# Side-chain choices in a minibinder for a DUF3291 domain-containing protein

The target is a DUF3291 domain-containing protein from Nocardiopsaceae.

Target sequence: MQSLDQRQRVPAARSSSHHPRRARDHGPALRGGSPVLVEARTVRGDRRFLGAFAAALRERARSGPGHLGEVHFSDEGDHIHMVALWRSPVDLRSFVEEAHPDVLALRARSGAFPEVERVLWWSTAGAPVSREEAGERARRLREHGPGPRAFTLASPVPAPA

Starting binder: MKFTKEEAVRLMRKLMRKLGNEEGERFYVELAKSLNAEIFVGLFSWWVGYPLKRVERIFKELK

The two are predicted to dock like this:
Amino acid sequence: MQSLDQRQRVPAARSSSHHPRRARDHGPALRGGSPVLVEARTVRGDRRFLGAFAAALRERARSGPGHLGEVHFSDEGDHIHMVALWRSPVDLRSFVEEAHPDVLALRARSGAFPEVERVLWWSTAGAPVSREEAGERARRLREHGPGPRAFTLASPVPAPA
Amino acid sequence: MKFTKEEAVRLMRKLMRKLGNEEGERFYVELAKSLNAEIFVGLFSWWVGYPLKRVERIFKELK
């Protein structure tokens, strides 16, 4: 009888390389539950081109300053849902701004801008993030506007102490 | 009426000042100056992460 836990973890590592996170040399800051910014994003668009758009964004994010990892990614054809971790809103803003050529390319090919909904909140390093929580945060932002538990890049919330 | 370039610049500056977002003011005001309003609204929607209809409503309320 095999553990289902193993199957959940493997792909994220790309086998990569390694890592147990606990073996990295980040020291106490990451082990002490350092704050991390969570980005949950849903993008809808033309299914003929949305996958390539998502791939371009993932490649840009992997090389971006402050990108800590991708927790979840789902490509359902005409919409893509993802959750990523960032060091700071400044790093995420740089990524978002640098990606606008990709947005324009998608619009040029499909005839429309993608529909985006993005919600941000602070969590701690190592804490799990589920799709259910991401949905709850997005709904909170939609219903109550930006605040300490769910916000946007236009009104960023400082990291908790 | 739709937003002219001059109106988009004015509304973006007003919005960023209302939010206290000095870096956003510099970046997005320059985009508004260089783009027609439809393109600018789409890129700002991507940046803020709100659907286009919500962004357009925010701009109309700022008028």

Every structure here is predicted, and every binding outcome is inferred from those structures, not measured.

## Step 1: leucine 15 to tyrosine, tyrosine 50 to threonine

What if the binder gains a ring in helix 1 and loses one in a loop?

Result: Predicted affinity increases, and this becomes the baseline. Tyr15 grazes target Ala154, while Thr50 gives up packing against target Leu141 and Thr152. Binder Leu19, Trp47 and Val48 gain contacts, but this step cannot separate the mutations' effects.

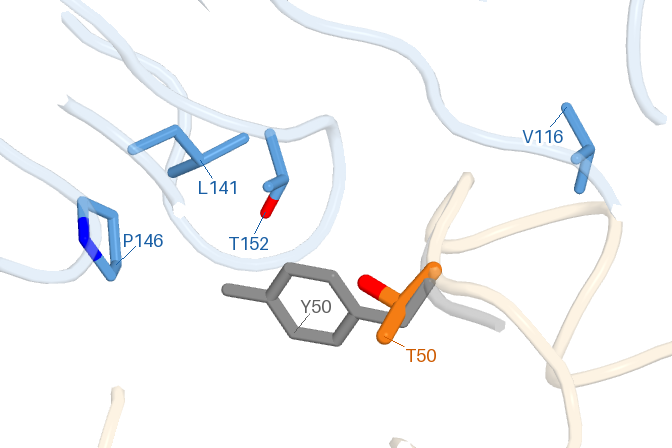
Tyrosine 50 (gray) to threonine (orange), with target Val116, Leu141 and Thr152 in blue. These views use one predicted model apiece and draw its polar contacts as dashes; the text counts only contacts that most of the models share.

## Step 2: valine 48 to asparagine, arginine 54 to aspartate

Do an amide in helix 3 and a reversed charge in helix 4 help?

Result: Predicted affinity hardly changes, so the baseline stays. Asn48 hydrogen-bonds to target Thr152 and Ala154. Asp54 loses both a salt bridge to target Glu117 and a like-charge encounter with target Arg142, so the effects may cancel.

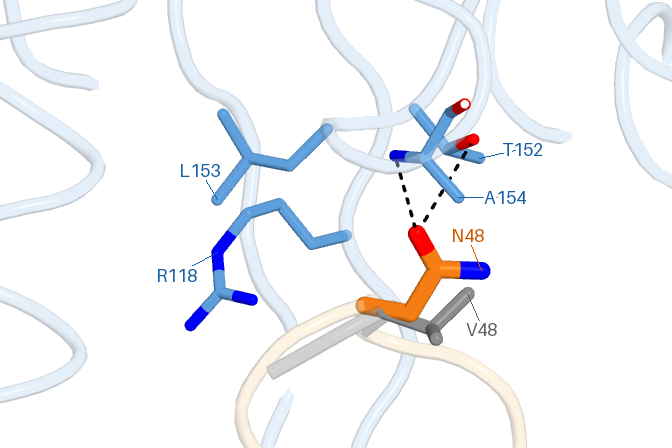
Valine 48 to asparagine, near target Thr152 and Ala154.

## Step 3: phenylalanine 27 to tyrosine, leucine 43 to glycine, glycine 49 to asparagine

How do these mutations across helices 2 and 3 and the following loop fare?

Result: The calculation strongly disfavors them, and they are dropped. The binder cannot be reliably placed. Plausibly it misses Leu43's packing against target His100, Val103 and Leu104, or Gly49's backbone hydrogen bond to target Arg118.

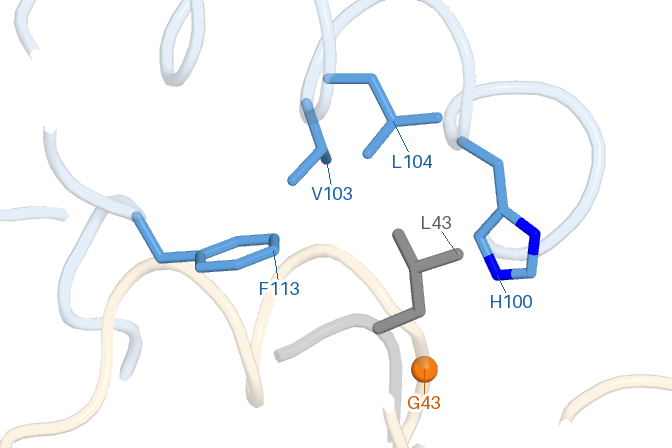
Leucine 43 to glycine, overlaid on the baseline pose beside target His100, Val103 and Leu104.

## Step 4: glycine 42 to isoleucine, tryptophan 47 to isoleucine, valine 48 to glutamine

What does redistributing bulk along helix 3 do?

Result: A much weaker binder is expected, so the baseline stands. Ile47 retains target Val96 but loses tryptophan's packing against Arg93, Glu97, Leu153 and Ala154. New contacts from binder Ile42 and Gln48 apparently cannot compensate.

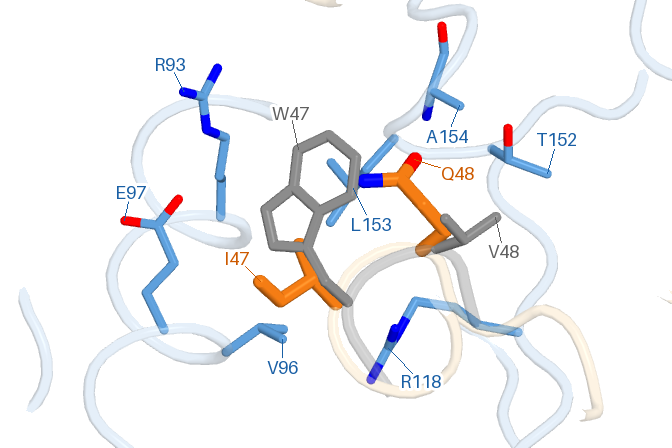
Tryptophan 47 to isoleucine and valine 48 to glutamine, near target Val96, Leu153 and Ala154.

## Step 5: tyrosine 15 to tryptophan, glycine 49 to methionine

Do larger side chains suit these helix and loop positions?

Result: The pair is predicted to impair binding greatly and is discarded. Met49 keeps the backbone bond and packs against target Leu92, Arg118 and Leu120, but binder Trp47 loses its bond to Arg118, suggesting crowding. Trp15 makes no lasting contact.

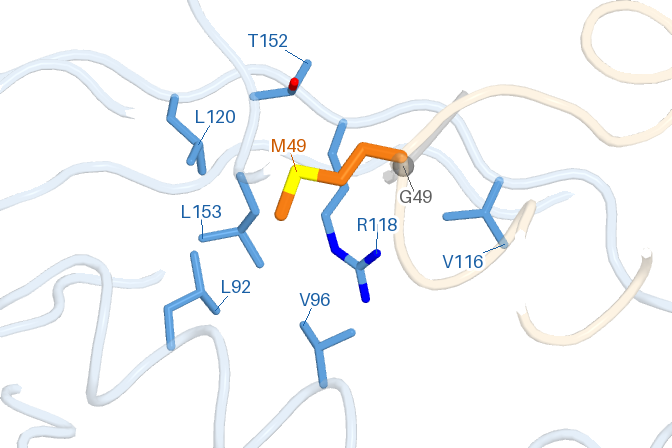
Glycine 49 to methionine, among target Leu92, Arg118 and Leu120.

## Step 6: serine 45 to threonine, tryptophan 46 to leucine

How does helix 3 take two branched side chains?

Result: Predicted affinity decreases sharply, and neither is kept. Leu46 loses tryptophan's reach to target Phe53 and Leu57 and its hydrogen bond to Val96, probably underfilling a hydrophobic pocket. Thr45 loses a faint contact with target Val116.

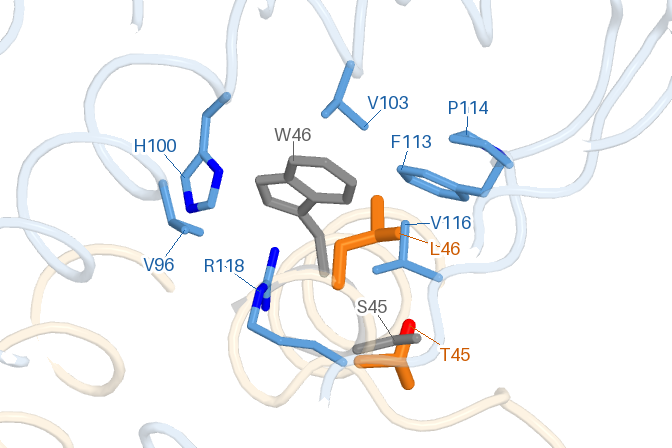
Tryptophan 46 to leucine and serine 45 to threonine, near target Val96, Val103 and Val116.

## Step 7: threonine 50 to tyrosine

What happens when the loop's ring returns?

Result: The calculation favors it, giving a new baseline. Where threonine only brushes target Val116, tyrosine packs against Leu141 and Thr152, likely burying more nonpolar surface. This points to binder Tyr15 as the source of step 1's gain, though its slight contact explains little.

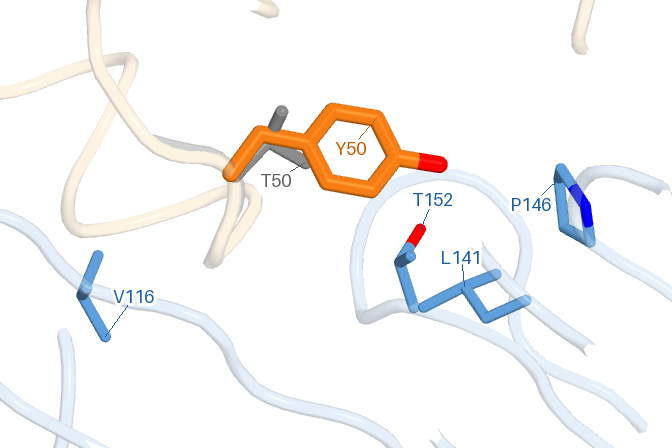
Threonine 50 to tyrosine, near target Leu141 and Thr152.

## Step 8: phenylalanine 27 to isoleucine, glycine 49 to serine, proline 51 to valine

Can the loop's glycine and proline be exchanged alongside a helix 2 mutation?

Result: This variant is expected to bind far more weakly and is set aside. No dependable placement emerges. Glycine permits unusual backbone angles and proline restricts motion, so replacing them may reshape the loop beside target Val116 and Arg118.

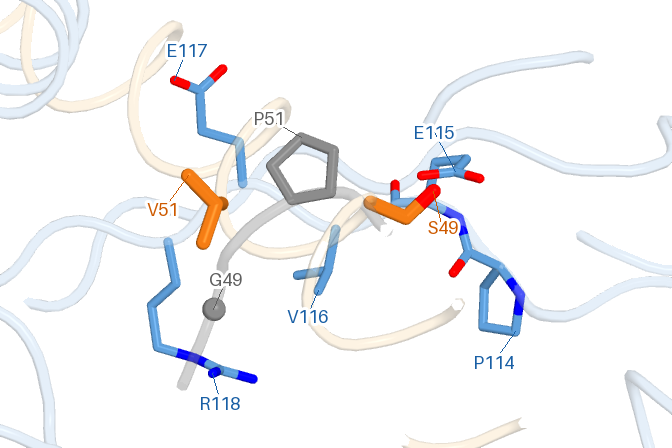
Proline 51 to valine and glycine 49 to serine, overlaid on the baseline pose near target Val116 and Arg118.

## Step 9: phenylalanine 27 to arginine, tyrosine 28 to glutamine, tryptophan 47 to tyrosine

What follows from making helices 2 and 3 more polar?

Result: The trio is predicted to improve binding and becomes the baseline. Arg27 replaces packing against target Glu97 with a salt bridge, despite nearby Arg93. Tyr47 trades a hydrogen bond to target Glu97 for one to Leu153's backbone, while Gln28 loses target His100. The new polar pairings may help, but no mutation is isolated.

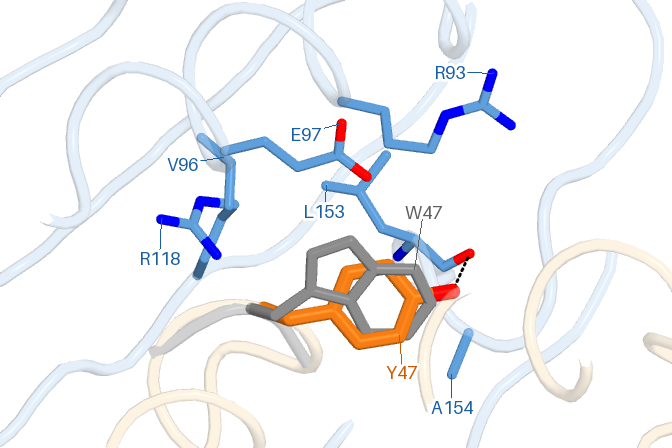
Tryptophan 47 to tyrosine, near target Arg93, Glu97 and Leu153.

## Step 10: leucine 52 to isoleucine

Does moving a side-chain branch in helix 4 matter?

Result: The calculation has no clear preference, so leucine stays. Packing against target Phe113 replaces a backbone hydrogen bond to Glu115, apparently an even trade.

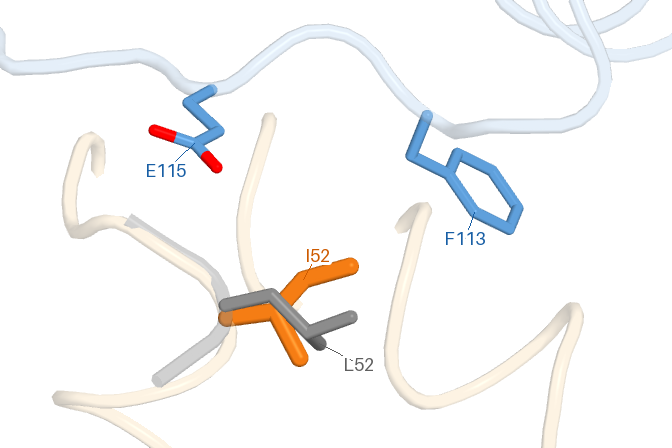
Leucine 52 to isoleucine, near target Phe113 and Glu115.

## Step 11: leucine 19 to threonine

Is a hydroxyl useful in helix 1?

Result: Predicted binding is similar, and the baseline holds. Threonine preserves packing against target Ala154 and Ser155 and hydrogen-bonds to Ala154's backbone, perhaps just repaying the cost of shedding water.

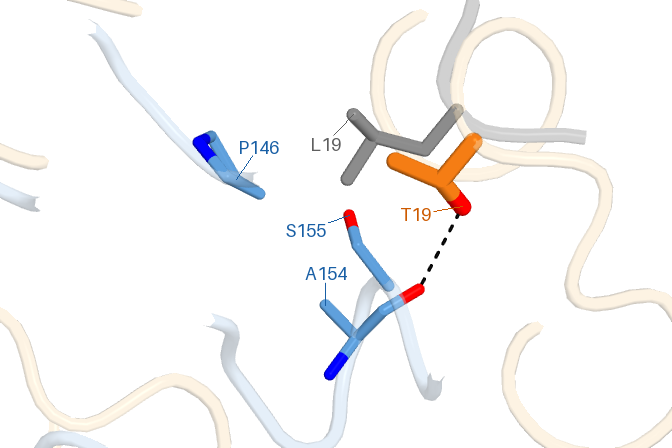
Leucine 19 to threonine, near target Ala154 and Ser155.

## Step 12: tryptophan 46 to tyrosine

How does a smaller aromatic fare in helix 3?

Result: Predicted affinity holds roughly steady, and tryptophan is retained. Tyrosine loses target Leu57 and the Val96 hydrogen bond but, unlike leucine, still packs against Phe53 and Val96. Aromatic reach may matter more than that bond.

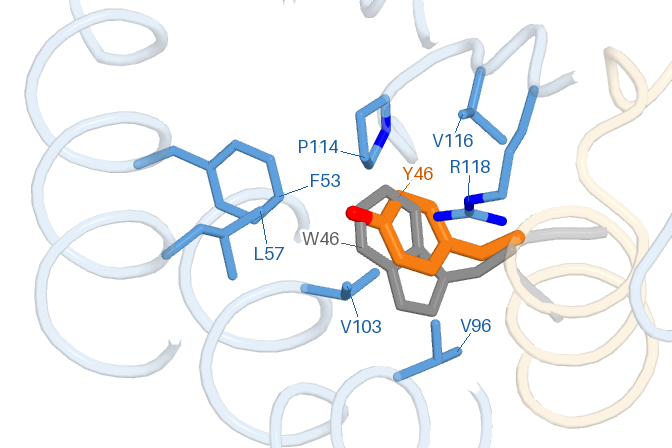
Tryptophan 46 to tyrosine, among target Phe53, Leu57 and Val96.

## Step 13: methionine 16 to phenylalanine, glutamate 23 to proline, arginine 27 to aspartate

What do a ring, a proline and an acid bring to helices 1 and 2?

Result: They are heavily disfavored by the calculation and left behind. Phe16 still meets target Ala154, but Asp27 loses the bridge to target Glu97 and may repel it. Pro23 could also disturb its helix.

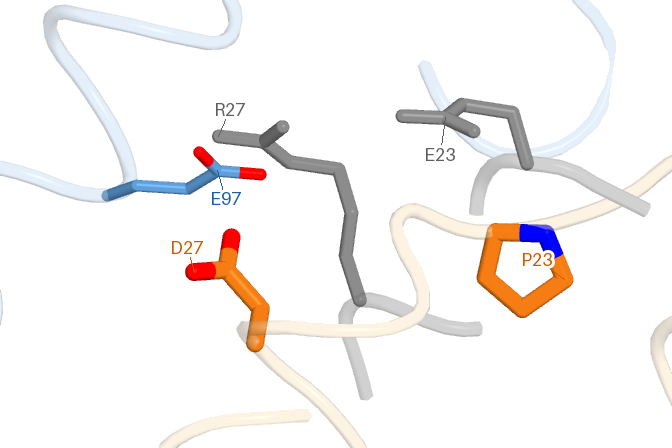
Arginine 27 to aspartate and glutamate 23 to proline near target Glu97, with the old binder overlaid on the new pose.

## Step 14: glutamate 38 to glutamine

Does helix 3 need this charge?

Result: Comparable binding is expected, and glutamate stays. The salt bridge to target Arg107 becomes a hydrogen bond, which seems sufficient.

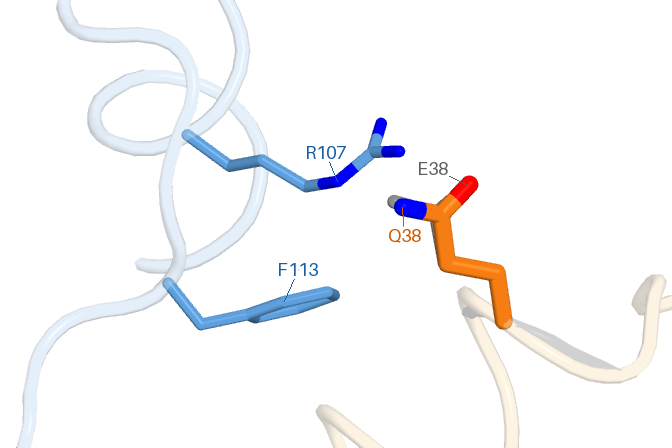
Glutamate 38 to glutamine, near target Arg107.

## Step 15: isoleucine 39 to valine, glycine 49 to arginine, proline 51 to lysine

What if helix 3 is trimmed and the loop made positive?

Result: Predicted affinity falls steeply, leaving the baseline unchanged. The binder's position is uncertain, so new contacts offer no explanation. Long cationic side chains might crowd or repel target Arg118, glycine's backbone partner.

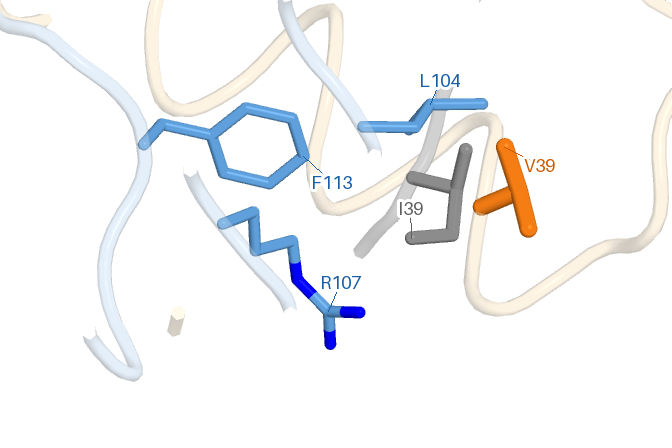
Isoleucine 39 to valine, overlaid on the baseline pose near target Leu104, Arg107 and Phe113.

## Step 16: valine 48 to leucine

Does a longer hydrophobe suit the end of helix 3?

Result: Neither is clearly favored by the calculation, so valine remains. Leucine only skims target Arg118, Thr152 and Ala154, whereas valine packs against Ala154. Extra length seems to add little.

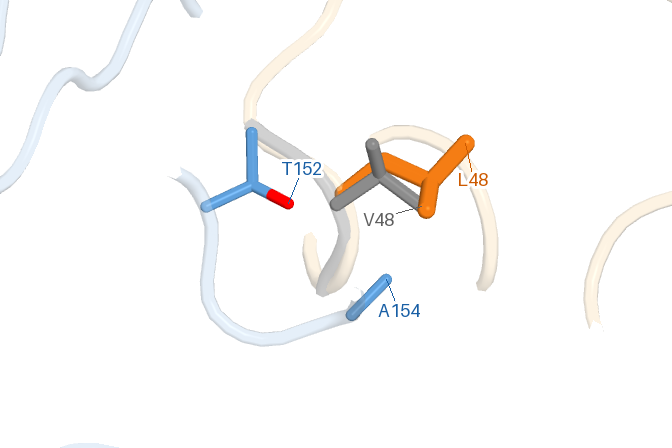
Valine 48 to leucine, near target Thr152 and Ala154.

## Step 17: leucine 31 to alanine

What does shortening this helix 2 side chain do?

Result: Little changes in predicted binding, and the baseline stands. Packing against target His100 disappears, suggesting that this contact is dispensable.

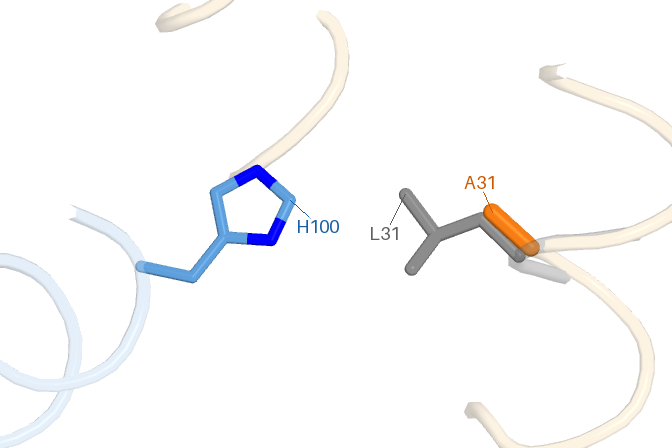
Leucine 31 to alanine, near target His100.

## Step 18: isoleucine 39 to alanine

How does a similar cut affect helix 3?

Result: Expected affinity is about the same, and isoleucine stays. Alanine loses target Arg107 and only brushes Leu104 and Phe113, so this packing probably contributes little.

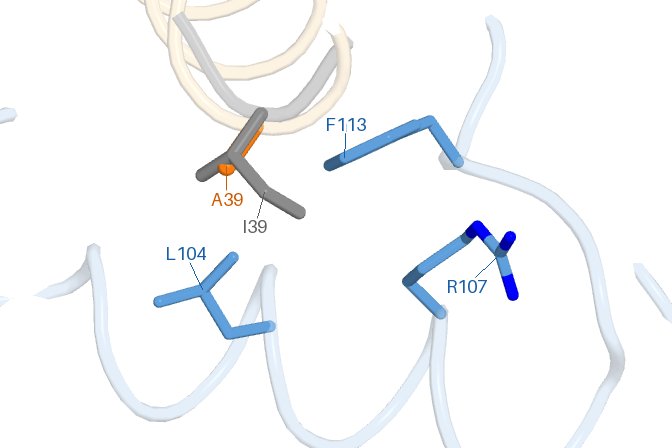
Isoleucine 39 to alanine, near target Leu104, Arg107 and Phe113.

## What this target wants from a binder

The best design, from step 9, is predicted to bind far more strongly than the start. It carries leucine 15 to tyrosine, phenylalanine 27 to arginine, tyrosine 28 to glutamine and tryptophan 47 to tyrosine.

Final binder: MKFTKEEAVRLMRKYMRKLGNEEGERRQVELAKSLNAEIFVGLFSWYVGYPLKRVERIFKELK

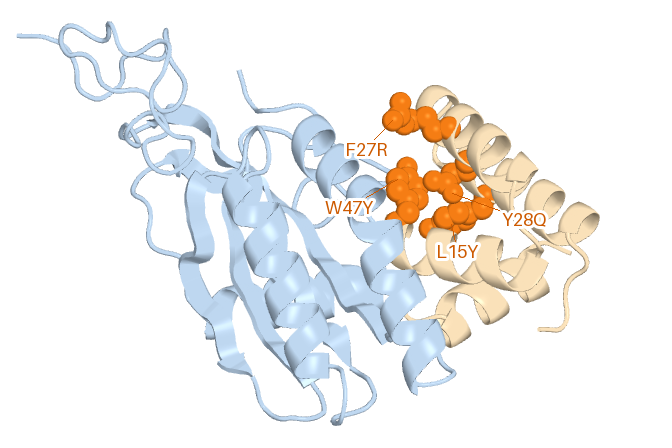
The final complex, with the target pale blue, the binder pale orange and side chains differing from the start as orange spheres.

The predictions favor an interface built on binder helix 3 and its following loop. Position 46 takes tryptophan or tyrosine reaching target Phe53, Tyr47 lies against target Arg93 and Leu153, and Tyr50 covers target Leu141 and Thr152. Leu43 supplies hydrophobic packing, while Gly49 pairs with the target backbone at Arg118. Favored designs also carry Tyr15, and the best places Arg27 opposite target Glu97.

Binder positions 19, 31, 38, 39, 48 and 52 tolerate the single mutations tried. The predictions argue against replacing Gly49, stripping Leu43, removing the rings at 46 or 47, or putting an acid at 27, although each warning rests on combined mutations.